# Nanobody design against PurS

An arginine on a helix, followed by two leucines and a proline-containing loop, marks this binding site on PurS, a bacterial subunit of phosphoribosylformylglycinamidine synthase. All structures and outcomes here were computed, and no affinity was measured.

Target sequence: MYRAKIHVTLKKSVMDPQGATIRTALESMGYNGIHNVRMGKYLELDIDRPERKDAEKEVDEMCDRLLSNPVIEKYTYELEALK

Starting nanobody (VHH): QVQLVESGGGLVQAGDSLRLSCAASGRTSFLTAMAWFRQAPGKEREFVAAIILSSGTTYYADSVRGRFTISKDNAKNTVNLRMNSLKSEDTAIYYCAALTGFNFGYIPLPGAYRYWGQGTQVTVSS

Numbering runs sequentially along each chain, without an antibody scheme. Each round was compared with the template, the best design up to that point.

The nanobody began with CDR1 beside the target's Arg65. CDR3 followed the target from the helix carrying Asp64 to Leu67 into the loop from Ser68 to Ile72, and also reached a hydrophobic patch around Leu10 and Val14.

## CDR1 and CDR3 around the helix

Round 1 combined R27L in CDR1 with N103I in CDR3, and predicted affinity fell sharply. The binder's Arg27 had been close to the like charge of the target's Arg65, while its Asn103 had hydrogen-bonded to the target's Glu73. Leucine removes that repulsion, but isoleucine cannot make the hydrogen bond. The variant could not be placed reliably, and neither mutation could be singled out as the cause.

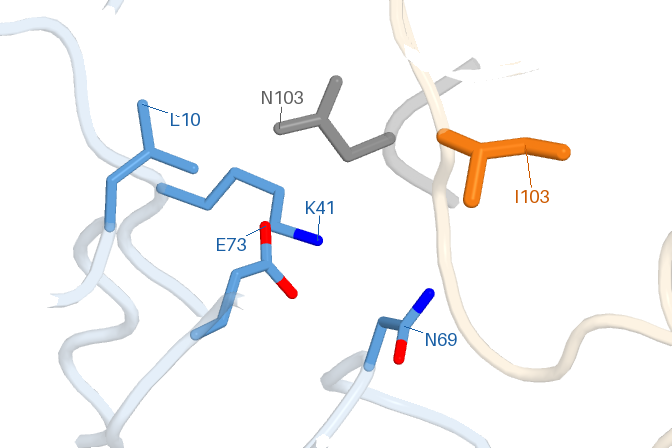
N103I near the target's Leu10, Lys41, Asn69 and Glu73, with the old side chain gray, the new one orange and target residues blue. These views use one predicted model apiece and draw its polar contacts as dashes; the text counts only contacts that most of the models share.

In round 2, F30Y/F102L made the modelled interaction much weaker. The binder's Phe30, in CDR1, had rested against the target's Arg65, and Phe102, in CDR3, against Leu66 and Leu67. One ring gained a hydroxyl and the other gave way to a smaller, branched side chain. Either might have disturbed packing on the helix, but no dependable pose emerged to show how.

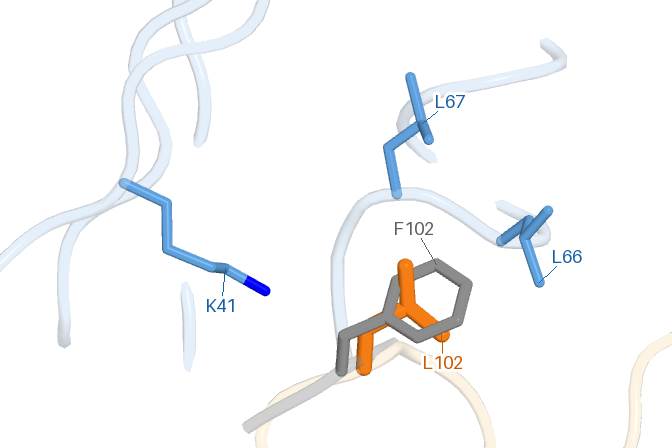
F102L beside the target's Lys41, Leu66 and Leu67.

The CDR3 pair L99I/G105D, tried in round 3, was predicted to boost binding and became the template. Binder residue 99 only grazed the target's Asn69 as either leucine or isoleucine, and residue 105 had no lasting contact before or after. The contacts did not explain the gain, though an effect on the shape of CDR3 is possible.

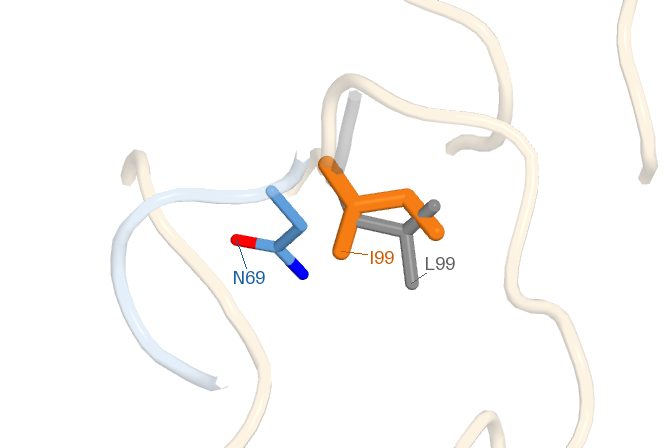
L99I next to the target's Asn69.

Round 4 tested R27G alone, and computed binding went up. The binder's Arg27 had lain against the target's Arg65, bringing positive charges together, whereas glycine made no persistent contact. Relief of that repulsion probably outweighed the lost packing. Gly27 was carried forward.

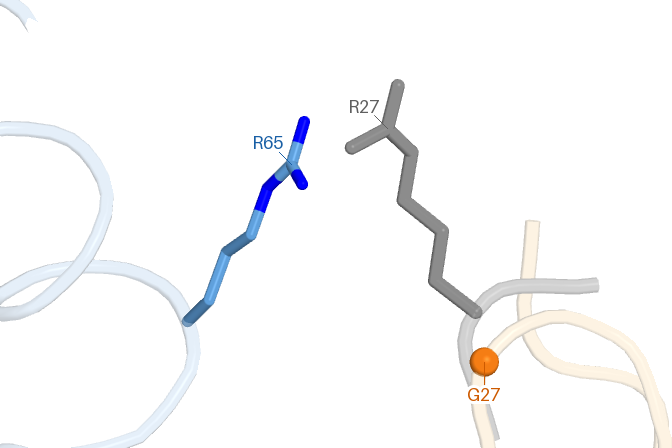
R27G near the target's Arg65.

F30W/I99P, in round 5, was computed to be strongly unfavorable. Where the binder's Phe30 had met the target's Arg65, tryptophan lay against Leu66, while residue 99 still just brushed Asn69. Elsewhere, the binder's Thr100 lost its packing on Arg65, and Arg114 lost its hold on Pro70 and Val71. The larger ring or proline's constrained backbone may have shifted CDR3.

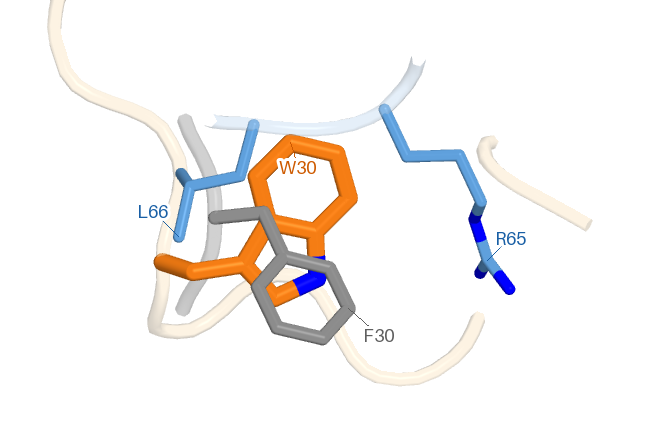
F30W with the target's Arg65 and Leu66, the old binder laid onto the new pose.

## The Arg65 side and the Leu10 patch

With F30G/Y106F in round 6, predicted affinity rose, and both mutations entered the template. In CDR1, Gly30 gave up the packing on the target's Arg65 and only skimmed it and Leu66. In CDR3, Tyr106 had covered the target's Leu10, Val14 and Ile72 and hydrogen-bonded to the backbone of Met15. Phenylalanine lost that bond but kept the packing and added Pro17, as suits a nonpolar ring on a nonpolar surface.

The binder's Asn103 also lost its hydrogen bond to Glu73, so neither polar contact appeared essential. How the two mutations shared the gain was unresolved.

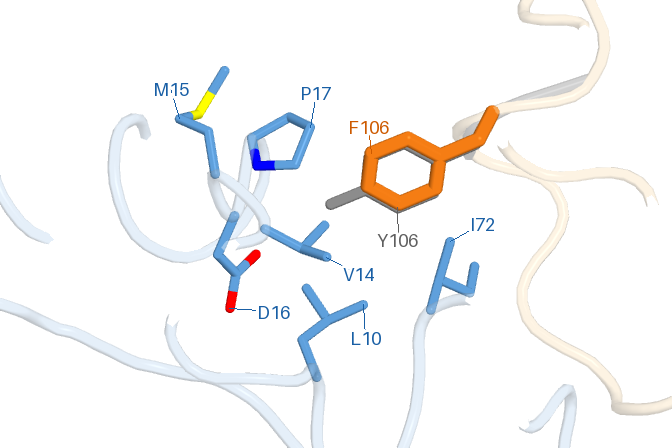
Y106F among the target's Leu10, Val14, Met15, Pro17 and Ile72.

Round 7 introduced G30L/T100R, which was predicted to diminish binding greatly. The binder's Gly30 had made only light contact with the helix, but Thr100, in CDR3, had packed against the target's Arg65 and hydrogen-bonded to the backbone of Ser68. No reliable pose was found. Arginine would replace a short hydrogen-bonding side chain with a long cation near Arg65, a plausible problem, although leucine may have contributed.

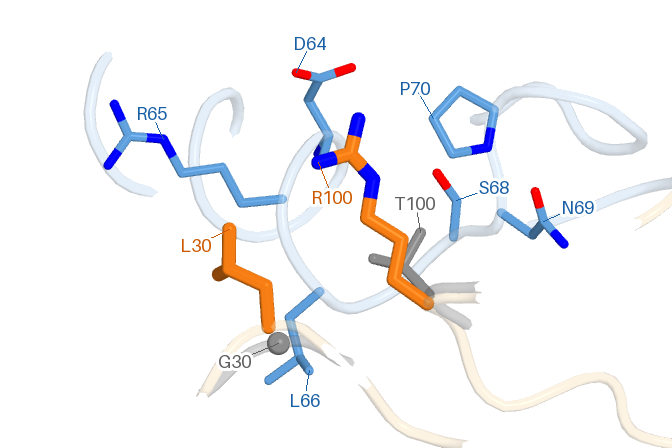
T100R and G30L near the target's Asp64, Arg65, Leu66 and Ser68.

G30Q, in round 8, left computed binding essentially unchanged, and the template kept glycine. Glutamine made the same glancing contact with the target's Arg65 and Leu66. Elsewhere, the binder's Phe102 gained a backbone hydrogen bond to the target's Lys41, while its Asp105 came near the like charge of the target's Asp16. These effects may have offset each other, but position 30 evidently had room for a side chain.

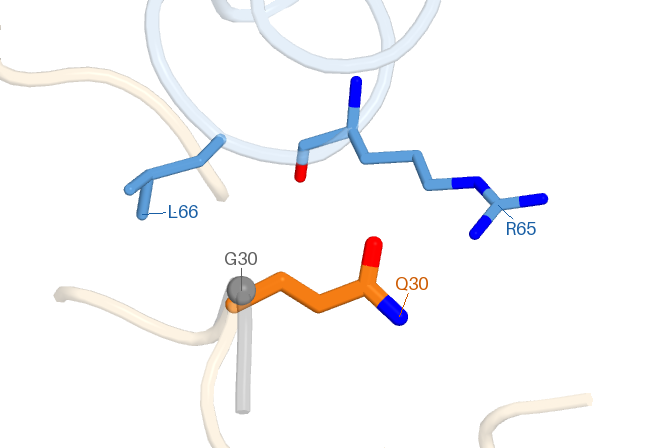
G30Q beside the target's Arg65 and Leu66.

The modelled interaction became far weaker when round 9 applied I99M/F106Y to CDR3. Tyrosine kept the packing on the target's Leu10, Val14, Pro17 and Ile72 and restored the hydrogen bond to the Met15 backbone. Methionine, like isoleucine, scarcely reached Asn69. Nothing in these contacts accounted for the drop. Since earlier templates had accommodated Tyr106, an indirect effect of Met99 is a reasonable but untested suspicion.

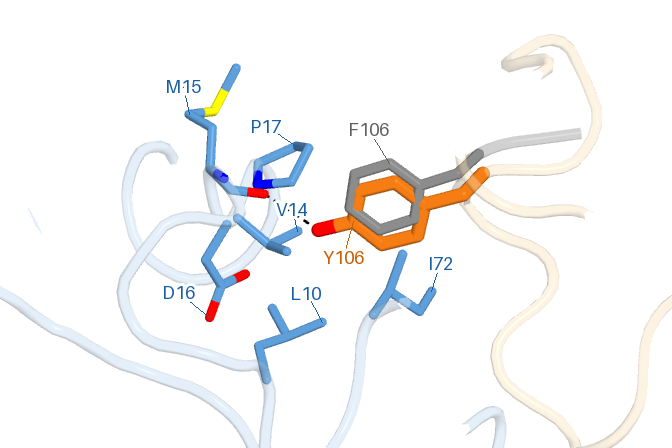
F106Y against the target's Leu10, Val14, Met15, Pro17 and Ile72.

Round 10 made the single mutation F106V, and predicted affinity fell. Phenylalanine had spanned the target's Leu10, Val14, Pro17 and Ile72, but valine reached only Ile72. Hydrophobic character alone was apparently insufficient, as the patch seemed to need the reach of a ring.

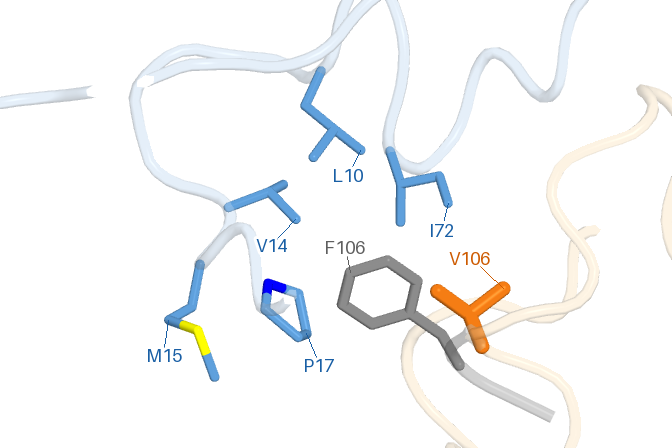
F106V with the target's Leu10, Val14, Pro17 and Ile72.

## CDR3 along the Ser68 loop

For N103L/P110E in round 11, computed binding went down steeply, with no trustworthy pose. The binder's Asn103 had been only lightly touching the target's Leu10, Lys41 and Glu73, and Pro110 had no regular contact. Leucine may fit poorly beside those charged residues, or proline may have been holding CDR3 in shape. As in round 1, a hydrophobic replacement for Asn103 accompanied a large loss without being tested alone.

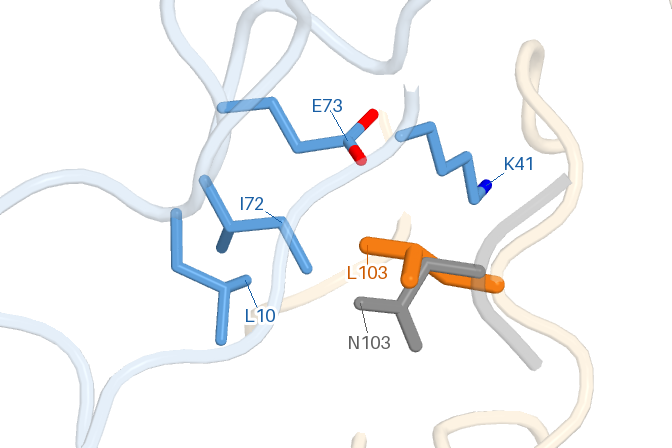
N103L near the target's Leu10, Lys41, Ile72 and Glu73.

Round 12, G101F, proved highly unfavorable in the calculations. The binder's Gly101 had formed backbone-to-backbone hydrogen bonds with the target's Leu66 and Ser68, where the helix turns into the loop. The phenylalanine variant had no convincing placement. Such close main-chain pairing probably leaves no room for a ring, and may need a conformation that glycine adopts most easily.

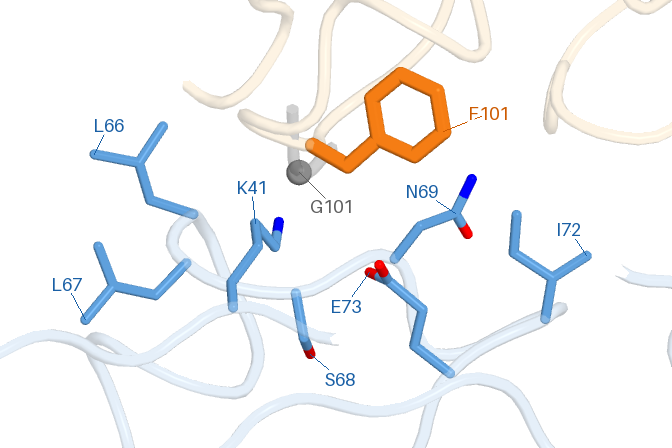
G101F by the target's Leu66, Leu67, Ser68 and Asn69.

In round 13, A112L/R114D was predicted to diminish binding severely. Late in CDR3, the backbone of Ala112 had hydrogen-bonded to the target's Asn69. The binder's Arg114 had formed a salt bridge with Asp64, hydrogen-bonded to its backbone and lain across Pro70 and Val71. Aspartate would face Asp64 with the same charge and much less reach. That is a likely cause, but the pose was uncertain and leucine's part could not be separated.

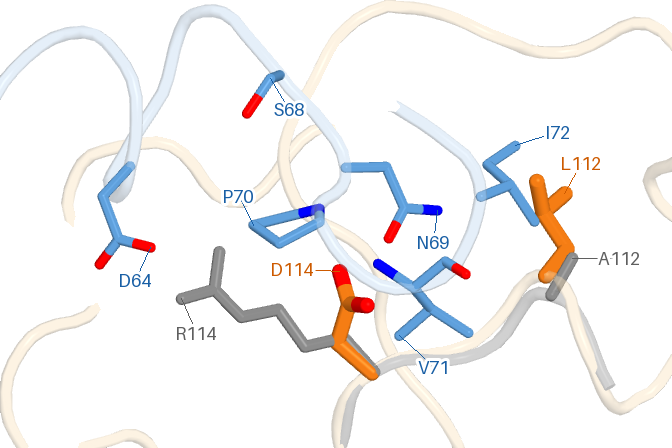
R114D and A112L near the target's Asp64, Asn69, Pro70 and Val71, the variant laid onto the earlier design's pose.

R114I followed in round 14, and the modelled interaction got weaker. Isoleucine retained the packing on the target's Pro70 and Val71 and added Asn69, but lost the salt bridge and hydrogen bond to Asp64. Arginine thus appeared to do two jobs, covering the loop with its aliphatic stem and engaging Asp64 with its charged tip.

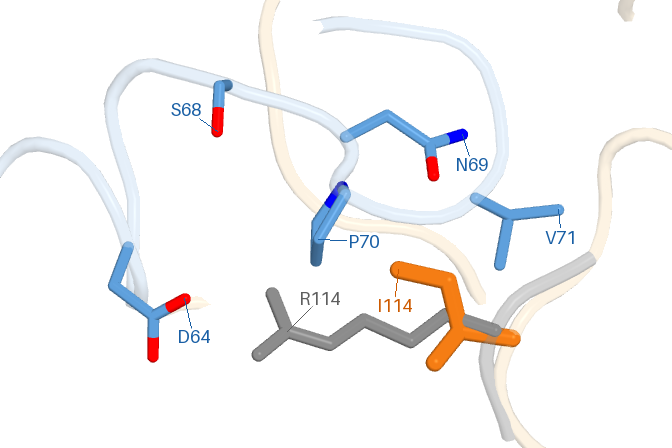
R114I beside the target's Asp64, Asn69, Pro70 and Val71.

Predicted affinity dropped a long way with G101R in round 15. Glycine's main-chain pairing with the target's Leu66 and Ser68 again gave way to a complex that could not be modelled with confidence. A flexible cation and an aromatic ring had fared alike here, pointing to limited space or backbone geometry more than to side-chain chemistry.

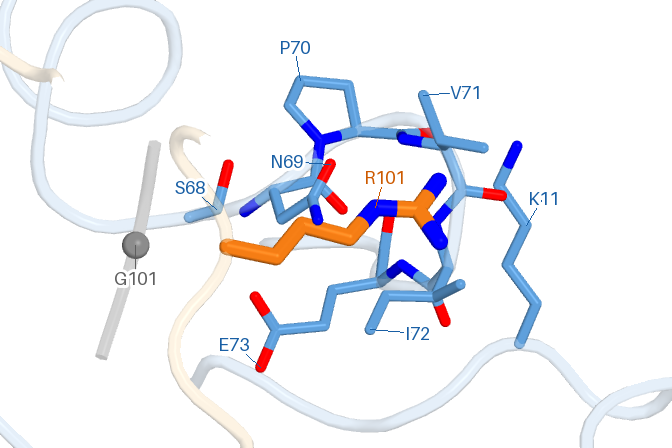
G101R near the target's Ser68, Asn69, Ile72 and Glu73, the variant laid onto the earlier design's pose.

## The helix face and the loop's edge

Round 16 tried F102L by itself, and computed binding went down. The binder's phenylalanine had packed against the target's Leu66 and Leu67, whereas leucine made only faint contact with Lys41 and Leu66. The ring's broader surface probably covers the leucine pair better. This mutation may therefore explain part of the larger loss in round 2, although that template differed.

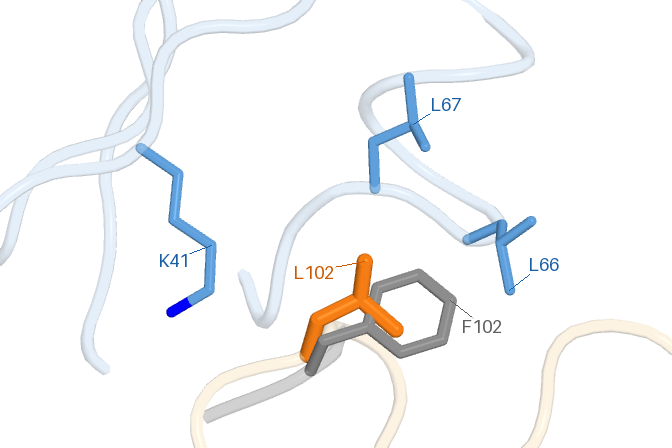
F102L with the target's Lys41, Leu66 and Leu67.

G30D, in round 17, was computed to be unfavorable. Where the binder's glycine had hardly met the helix, aspartate packed against the target's Arg65 and formed a salt bridge with it. The added contacts did not explain the loss. An exposed ion pair may simply fail to repay the cost of shedding water from its charges.

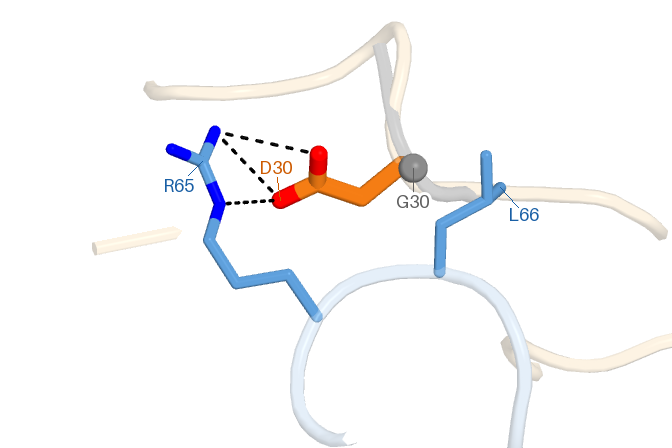
G30D next to the target's Arg65 and Leu66.

Round 18 paired I99L with A112I, and predicted affinity declined. Binder residue 99 remained at the fringe of the target's Asn69. Ile112 kept alanine's backbone hydrogen bond to Asn69 and added packing on Ile72, so the contacts gave no clear reason. Reversing a round 3 mutation or placing a branched side chain at 112 could each have been responsible.

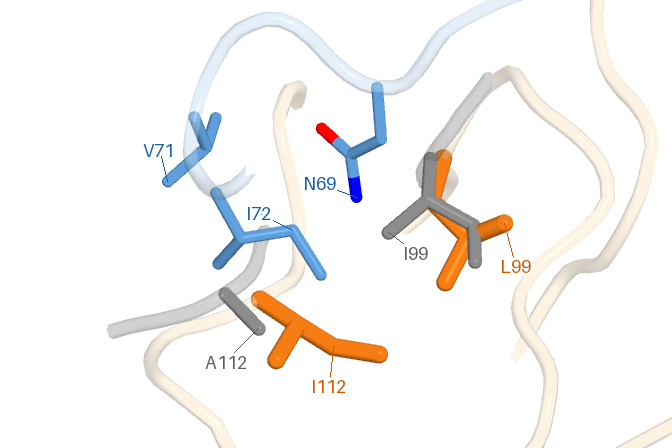
A112I and I99L near the target's Asn69, Val71 and Ile72.

## The complex as a whole

The best design was the round 6 template, R27G/F30G/L99I/G105D/Y106F. Its predicted binding was far stronger than the starting nanobody's, and its interface was modelled with moderate confidence.

Final sequence: QVQLVESGGGLVQAGDSLRLSCAASGGTSGLTAMAWFRQAPGKEREFVAAIILSSGTTYYADSVRGRFTISKDNAKNTVNLRMNSLKSEDTAIYYCAAITGFNFDFIPLPGAYRYWGQGTQVTVSS

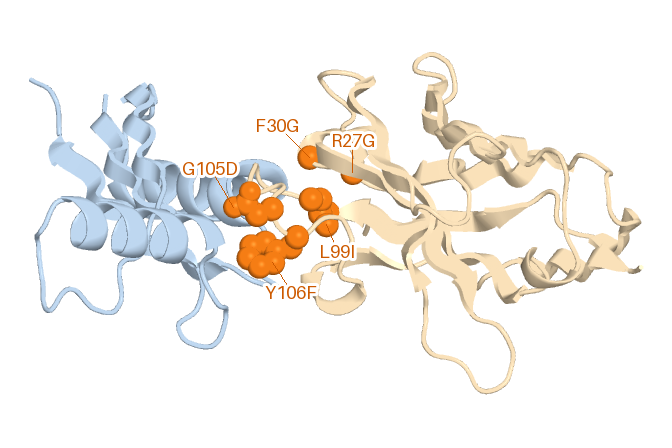
The whole final complex, with the target pale blue, the binder pale orange and side chains that differ from the start as orange spheres.

## What PurS wants from a binder

The predictions favored an interface carried by CDR3. They preferred glycine at binder position 101 for main-chain pairing with the target's Leu66 and Ser68, phenylalanine at 102 over Leu66 and Leu67, and arginine at 114 to engage Asp64 while covering Pro70 and Val71. Position 106 called for an aromatic ring across Leu10, Val14, Pro17 and Ile72, with phenylalanine in the best design.

Thr100, bonded to the Ser68 backbone, and Ala112, bonded through its own backbone to Asn69, completed the interface. These, along with Ile99, Asn103, Asp105 and Pro110, are sensible residues to keep, though none was tested alone.

In CDR1, the predictions favored glycine over arginine at 27, and glycine or glutamine at 30. They argued against a positive charge beside the target's Arg65, bulk at binder position 101, smaller aliphatic residues at 102 or 106, and loss of the charge at 114. An added contact was no guarantee of higher predicted affinity, even when it was a salt bridge to Arg65.